Target, a response regulator receiver from Gordonia bronchialis: MSTQPVRVMVVDDHPMWRDGVARDLADEGFDVVATADGVRAATSRAAAVRPDVVLMDMQMPDGTGATATAELLKVCPEAHVLVLSASDERDDVLDAIKAGATGYLVKSAQRSELVAAVHATADGQAVFTPGLAGLVLGEYRRIARSPGPETPVLTERETQVLREVAKGLSSRQIANRLAISPRTVENHVGATLRKLQLANRVELTRYAIEHGLDTD

Starting design, a 67-residue minibinder: PSDEEIRRLGREFEGRMTPEQAARLRARGYDQPFITYFALWASAREEGVELDVEDPIRMWREFERSQ

Co-folded model of the target and the binder:
Amino acid sequence: MSTQPVRVMVVDDHPMWRDGVARDLADEGFDVVATADGVRAATSRAAAVRPDVVLMDMQMPDGTGATATAELLKVCPEAHVLVLSASDERDDVLDAIKAGATGYLVKSAQRSELVAAVHATADGQAVFTPGLAGLVLGEYRRIARSPGPETPVLTERETQVLREVAKGLSSRQIANRLAISPRTVENHVGATLRKLQLANRVELTRYAIEHGLDTD
Amino acid sequence: PSDEEIRRLGREFEGRMTPEQAARLRARGYDQPFITYFALWASAREEGVELDVEDPIRMWREFERSQ
Repeated sequence: MSTQPVRVMVVDDHPMWRDGVARDLADEGFDVVATADGVRAATSRAAAVRPDVVLMDMQMPDGTGATATAELLKVCPEAHVLVLSASDERDDVLDAIKAGATGYLVKSAQRSELVAAVHATADGQAVFTPGLAGLVLGEYRRIARSPGPETPVLTERETQVLREVAKGLSSRQIANRLAISPRTVENHVGATLRKLQLANRVELTRYAIEHGLDTD
Repeated sequence: PSDEEIRRLGREFEGRMTPEQAARLRARGYDQPFITYFALWASAREEGVELDVEDPIRMWREFERSQ
């Protein structure tokens, strides 16, 4: 039986979260050999310390954890990357897999779940938040079984207008921001409602907020 | 991997991929993205999601092409 602790590197741009996870893992007997707050630091430090497991955040200001994972594995191919992310969206999970991740946990995981996942990842076992695989692949199957487009194609202008609707702006306010007429804004709203099969602007606003379009 | 190879693997896996199974796939030359993707599919089946192997093949091919 191996008596050496699993060597872990934690990559996250949120210092309280990163340092808290590192402390929790150290308390549980892991050897936290490095931390990093971005893509470049993660890659260079992994090359230097050669961890067994890298906990990788997907959302960072200087890039994505997918990019960091791909670059890190070029210089430290023996490492297993476990993504730890706030997102449970299909495309984010698949992007992590494309990048070479061994597993994916949503950040809501309990401390004991994280500890077990790090151990399993060190052994090369793929690990996912319970239910995530079914969510991601069930969503894919639903889309594939409905042969129409998964998402209607919005024009560039329709997308711009939808983002402003998500922020709660009126047609006049949107028109001013985009330098077009309020009637043109209303035409785009109407087209978007038809494409998304929504009945009114309240539903469009809810749709846009639920899809995160109000955050930029 | 070929579609037929993926079908064969789908018939062999009944539950969550073990570390030994993953190691065997690595030794046979499968890359990590494929191994992790296949493990995701196996986990979904263990969770009770009814997935026909043709759906994961289609998804994998779309996944490869999206690069």

The site centred on the target's hydrophobic I97, F128, A133 and L137, bordered by K98, Y140 and R141. Binder helix 3 lay across it, presenting T36, L40, A44 and E47, while the following loop and helix 4 reached the border residues. All structures and outcomes here were computed, not measured. Swaps are in the binder, and each mutant was compared with its parent, the best design up to that point.

## Mutant 1

Under M17Y/L40V/S43M/V49Q, predicted binding was far worse. Binder Y17 and M43 gained contacts around target A126, and V40 still reached the hydrophobic centre. However, Q49 only grazed target G134, and target R141 lost its bonds to binder E50 and D55. These losses may have outweighed the added packing.

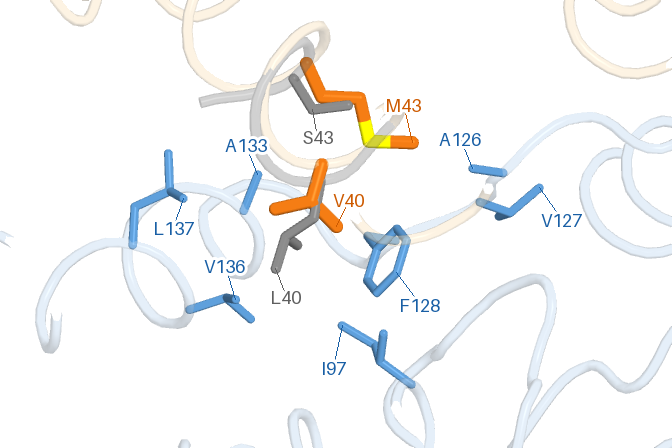
L40V and S43M near target A126, F128 and L137, with old side chains gray, new ones orange and target residues blue. Each close-up shows one of several predicted models, with close polar atoms joined by dashes; a bond that most other predictions lack is treated as absent in the text.

## Mutant 2

M17I/Q32I amounted to a large downgrade in modelled binding. In the parent, M17 had brushed target Q125 and Q32 had rested against target G100. The mutant could not be placed reliably, so its contacts offered no explanation.

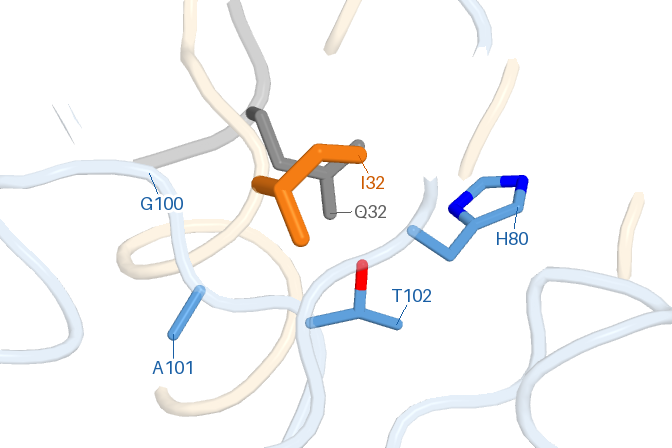
Q32I, overlaid on the parent's pose, near target G100, A101 and T102.

## Mutant 3

Computed affinity following R16K/L40G turned out far lower. Binder K16, like the arginine, only skimmed target Q125. Glycine gave up most of L40's contact with target F128, A133 and L137, and the binder shifted. Leaving that hydrophobic patch uncovered was the likelier cause.

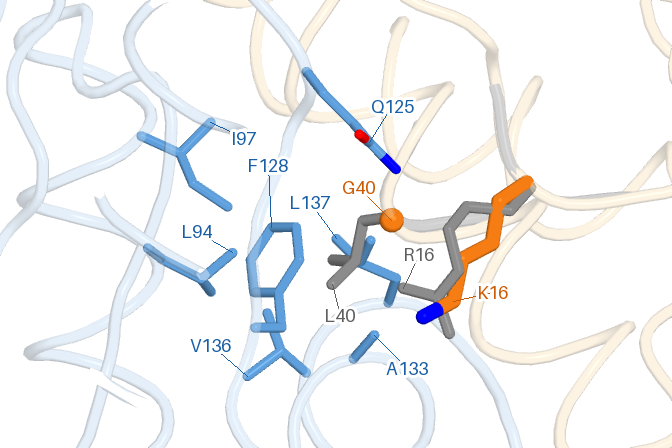
L40G and R16K with target Q125, F128, A133 and L137.

## Mutant 4

With R16D/T36S/A44V/E50D, binding was predicted to be much worse. Binder S36 kept the hydrogen bond to the target's A101 backbone but, lacking threonine's methyl, lost target T102 and F128. The binder moved, its positions 40 and 44 left target L137, and its bonds to target R141 disappeared. No single swap could be blamed.

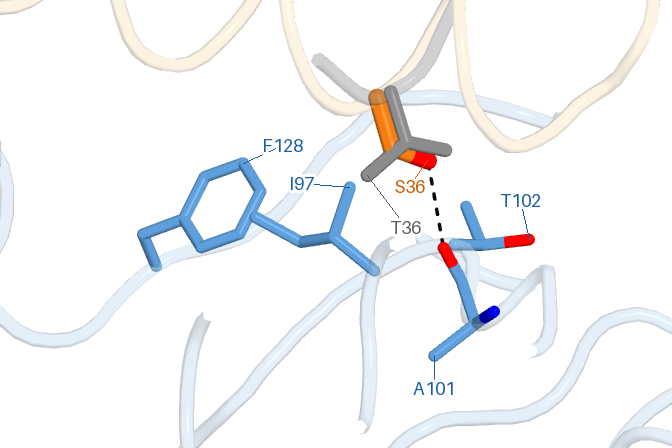
T36S among target I97, A101, T102 and F128.

## Mutant 5

R16E/P19N/L51Q/E62D was roughly neutral for predicted binding. Binder N19 kept target Q125 but lost D123, Q51 loosened from target R141, and D62 touched target Y140 without the former hydrogen bond. These edge positions appeared tolerant, though a new backbone hydrogen bond between binder S66 and target K98 may have compensated. The swaps were not kept.

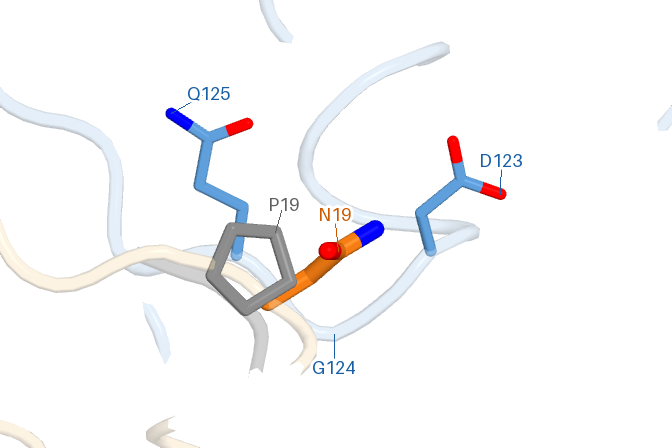
P19N beside target D123, G124 and Q125.

## Mutant 6

Modelled affinity after P33I/L51F/D55F/F63Y came out far lower, and no dependable pose emerged. The parent's P33 and F63 had both met target K98, while its L51 and D55 had engaged target R141. Phenylalanine could not replace the aspartate's salt bridge, one possible cost among several.

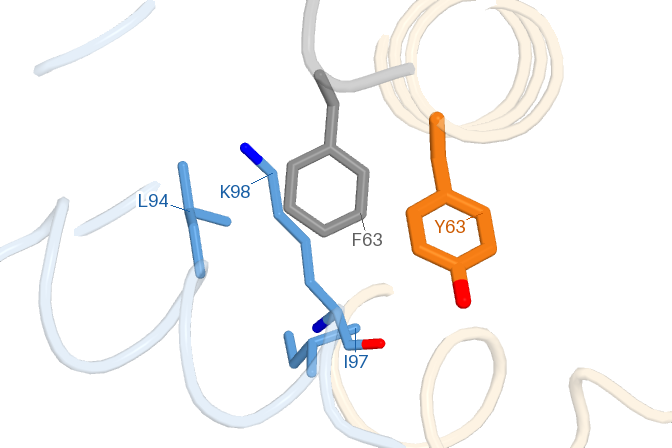
F63Y, overlaid on the parent's pose, near target L94, I97 and K98.

## Mutant 7

Under Y37I/E47R/E50D/E62D, computed binding was far worse, with the binder's placement uncertain. The parent's E47 had hydrogen-bonded to the backbone of target G131 and G134. A carboxylate suits the exposed amides near a helix start, and arginine would probably have fitted poorly there.

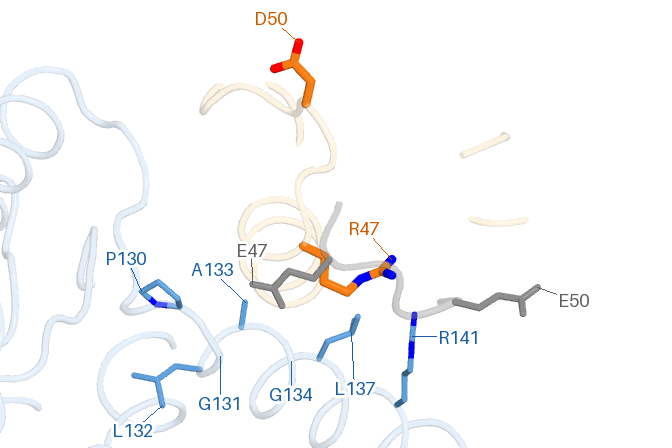
E47R and E50D with target G131, G134 and R141.

## Mutant 8

D31S/Y37L/F38W/A39S counted as about neutral for predicted binding. Binder positions 31 and 38 had no lasting target contact before or after, and 37 and 39 stayed marginal. Elsewhere, binder P33 gained target I97 and binder R58 gained target Y140, perhaps offsetting the lost salt bridge to target R141. The starting design remained the parent.

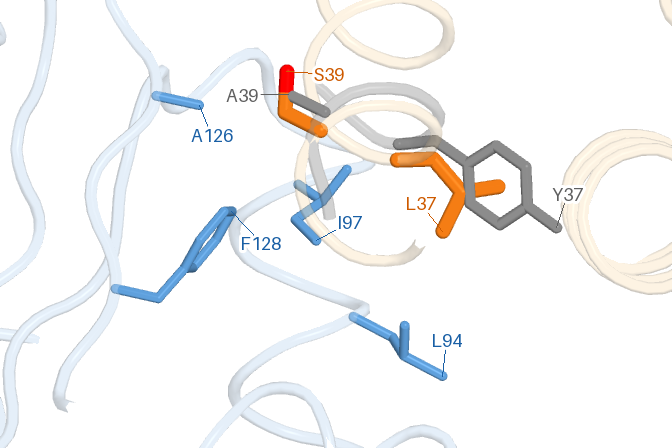
A39S and Y37L near target I97, A126 and F128, with the parent overlaid on the new pose.

## Mutant 9

Expected affinity following Y37F/L40A/D55E/F63Y was much lower, and the complex could not be modelled with confidence. Alanine probably covered less of target F128, A133 and L137 than binder L40 had. That fitted the earlier valine and glycine mutants, although each carried other swaps too.

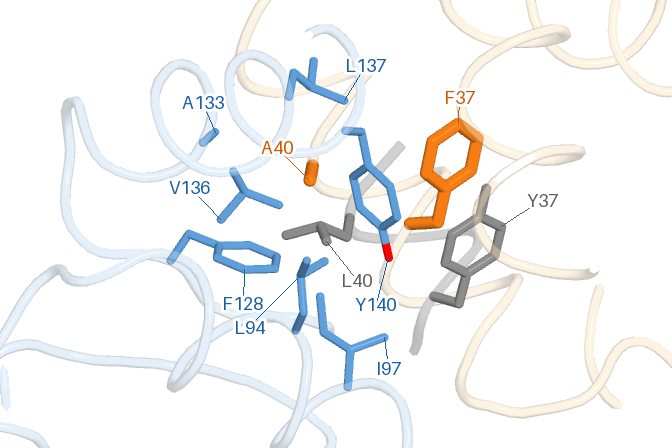
L40A and Y37F facing target I97, F128, A133 and L137.

## Mutant 10

Under A44L/E47Q/E62F/S66D, predicted binding was far poorer, without a trustworthy pose. Binder A44 had sat against target A133 and L137, where leucine may have been too bulky. The other swaps removed the charge near target G131 and altered the hydrogen-bond partners of target Y140 and K98.

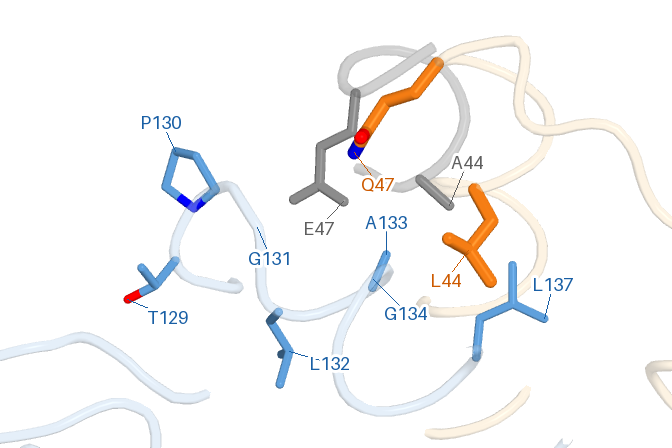
A44L and E47Q near target G131, A133, G134 and L137.

## Mutant 11

A22V/D31S/Y37L/F63L was an upgrade to modelled binding and became the parent. Binder L37 settled against target I97, which the tyrosine had only grazed. Binder L63 kept target I97 and K98 but lost L94 and the backbone hydrogen bond to K98, while binder V22 stayed peripheral. D31S/Y37L had also appeared in neutral mutant 8, so the leucines may have fitted around target I97 better as a pair, though no swap was isolated.

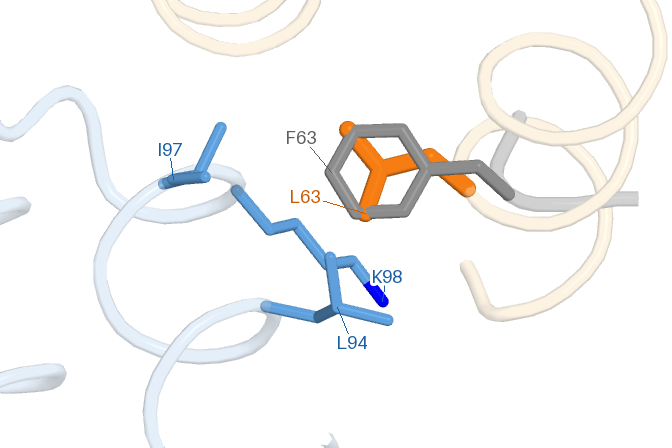
F63L beside target L94, I97 and K98.

## Mutant 12

Computed affinity following E47M/E50K/L51K/R58K turned out far lower. The binder shifted, and its positions 47, 50 and 51 lost stable contact, including hydrogen bonds to target G131, G134 and R141. Methionine could not reproduce the carboxylate's bonds, and target R141 may have repelled the new loop lysines.

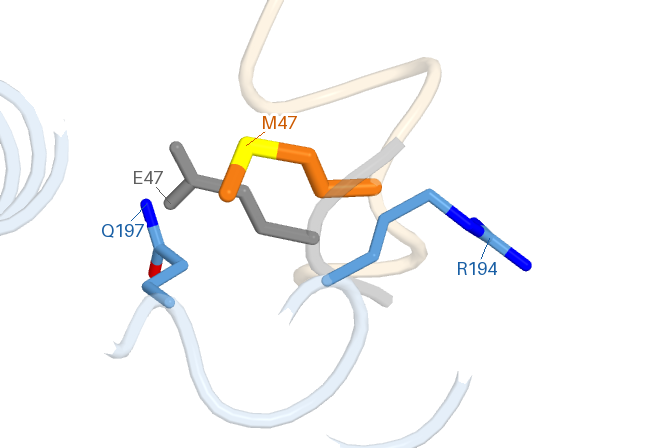
E47M with target R194 and Q197, the parent overlaid on the new pose.

## Mutant 13

With E50D/L63F, predicted binding was worse. Binder F63 regained target L94, and D50 traded a backbone hydrogen bond to target R141 for a salt bridge with target R145. Binder Q32 and E47 lost some packing. The result was consistent with a preference for leucine at 63, but E50D could equally have been responsible.

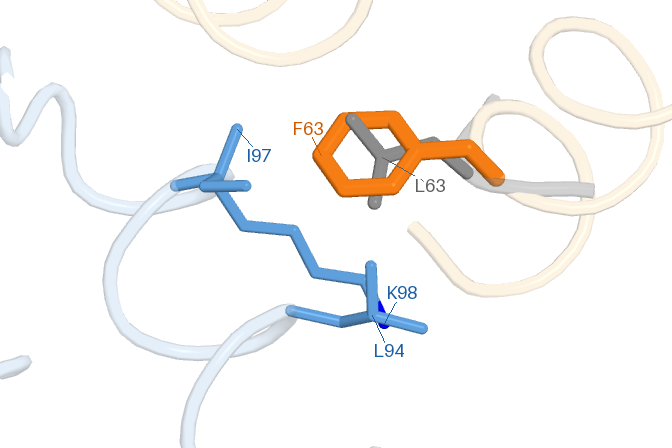
L63F beside target L94, I97 and K98.

## Mutant 14

P56F/E62D was an upgrade to computed binding, and both swaps were carried forward. Binder D62 hydrogen-bonded to target Y140, which the parent's E62 had merely leaned against. Binder position 56 made no persistent target contact with either side chain, but L40 and L51 gained target L137 as W41 lost it. E62D had also been in neutral mutant 5, so an indirect effect of F56 or the changed background may have mattered.

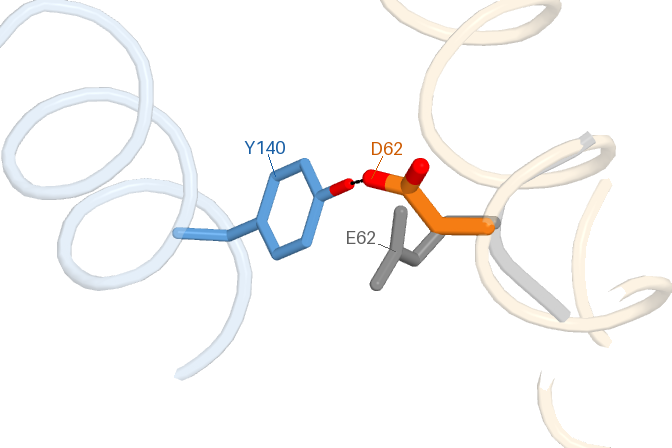
E62D and target Y140, with the parent overlaid on the new pose.

## Mutant 15

Predicted affinity after V22S/L37Y/L40D/E47Y was far lower, and no reliable placement was found. L40D put a charge where leucine had covered target F128, A133 and L137, and E47Y removed the carboxylate that had bonded to the target backbone. Either could plausibly have disrupted the interface.

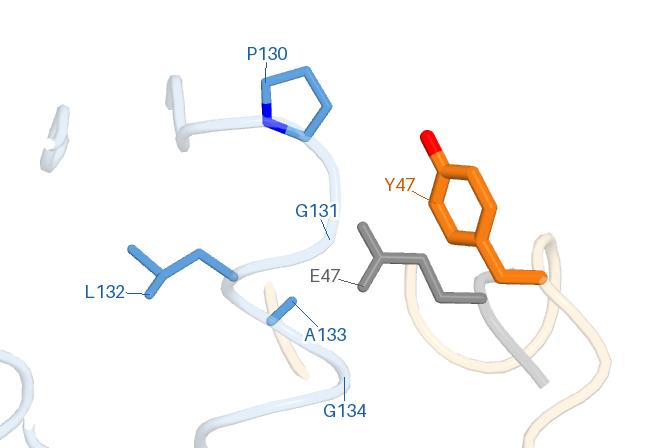
E47Y, overlaid on the parent's pose, near target G131, A133 and G134.

## Final design

Mutant 14 was the best overall, carrying A22V/D31S/Y37L/P56F/E62D/F63L, with far better predicted binding than the start and a confidently modelled interface.

Final sequence: PSDEEIRRLGREFEGRMTPEQVARLRARGYSQPFITLFALWASAREEGVELDVEDFIRMWRDLERSQ

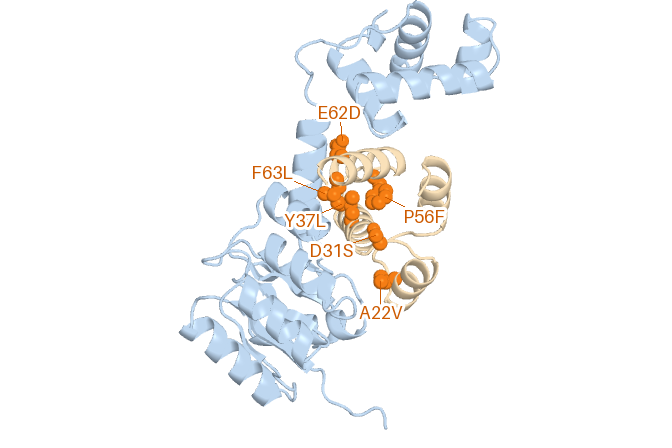
The final complex, with the target pale blue, the binder pale orange and side chains that differ from the start as orange spheres.

The predictions favored keeping the core of binder helix 3. T36 combined packing with a hydrogen bond to target A101, L40 covered the hydrophobic centre, small A44 fitted against target A133 and L137, and acidic E47 bonded to the backbone of target G131 and G134. Around that core, they favored leucines at binder 37 and 63 near target I97 and K98, hydrophobic M59 and short, acidic D62 against target Y140, and a loop whose E50 backbone reached target R141. Binder V22, S31 and F56 accompanied the gains with little or no direct contact.

The changes to avoid were shrinking or charging binder L40, trimming T36, enlarging A44, and replacing E47 or E50. Every mutant with one of these was predicted to bind worse, although swaps always came in groups, so each preference remained an inference.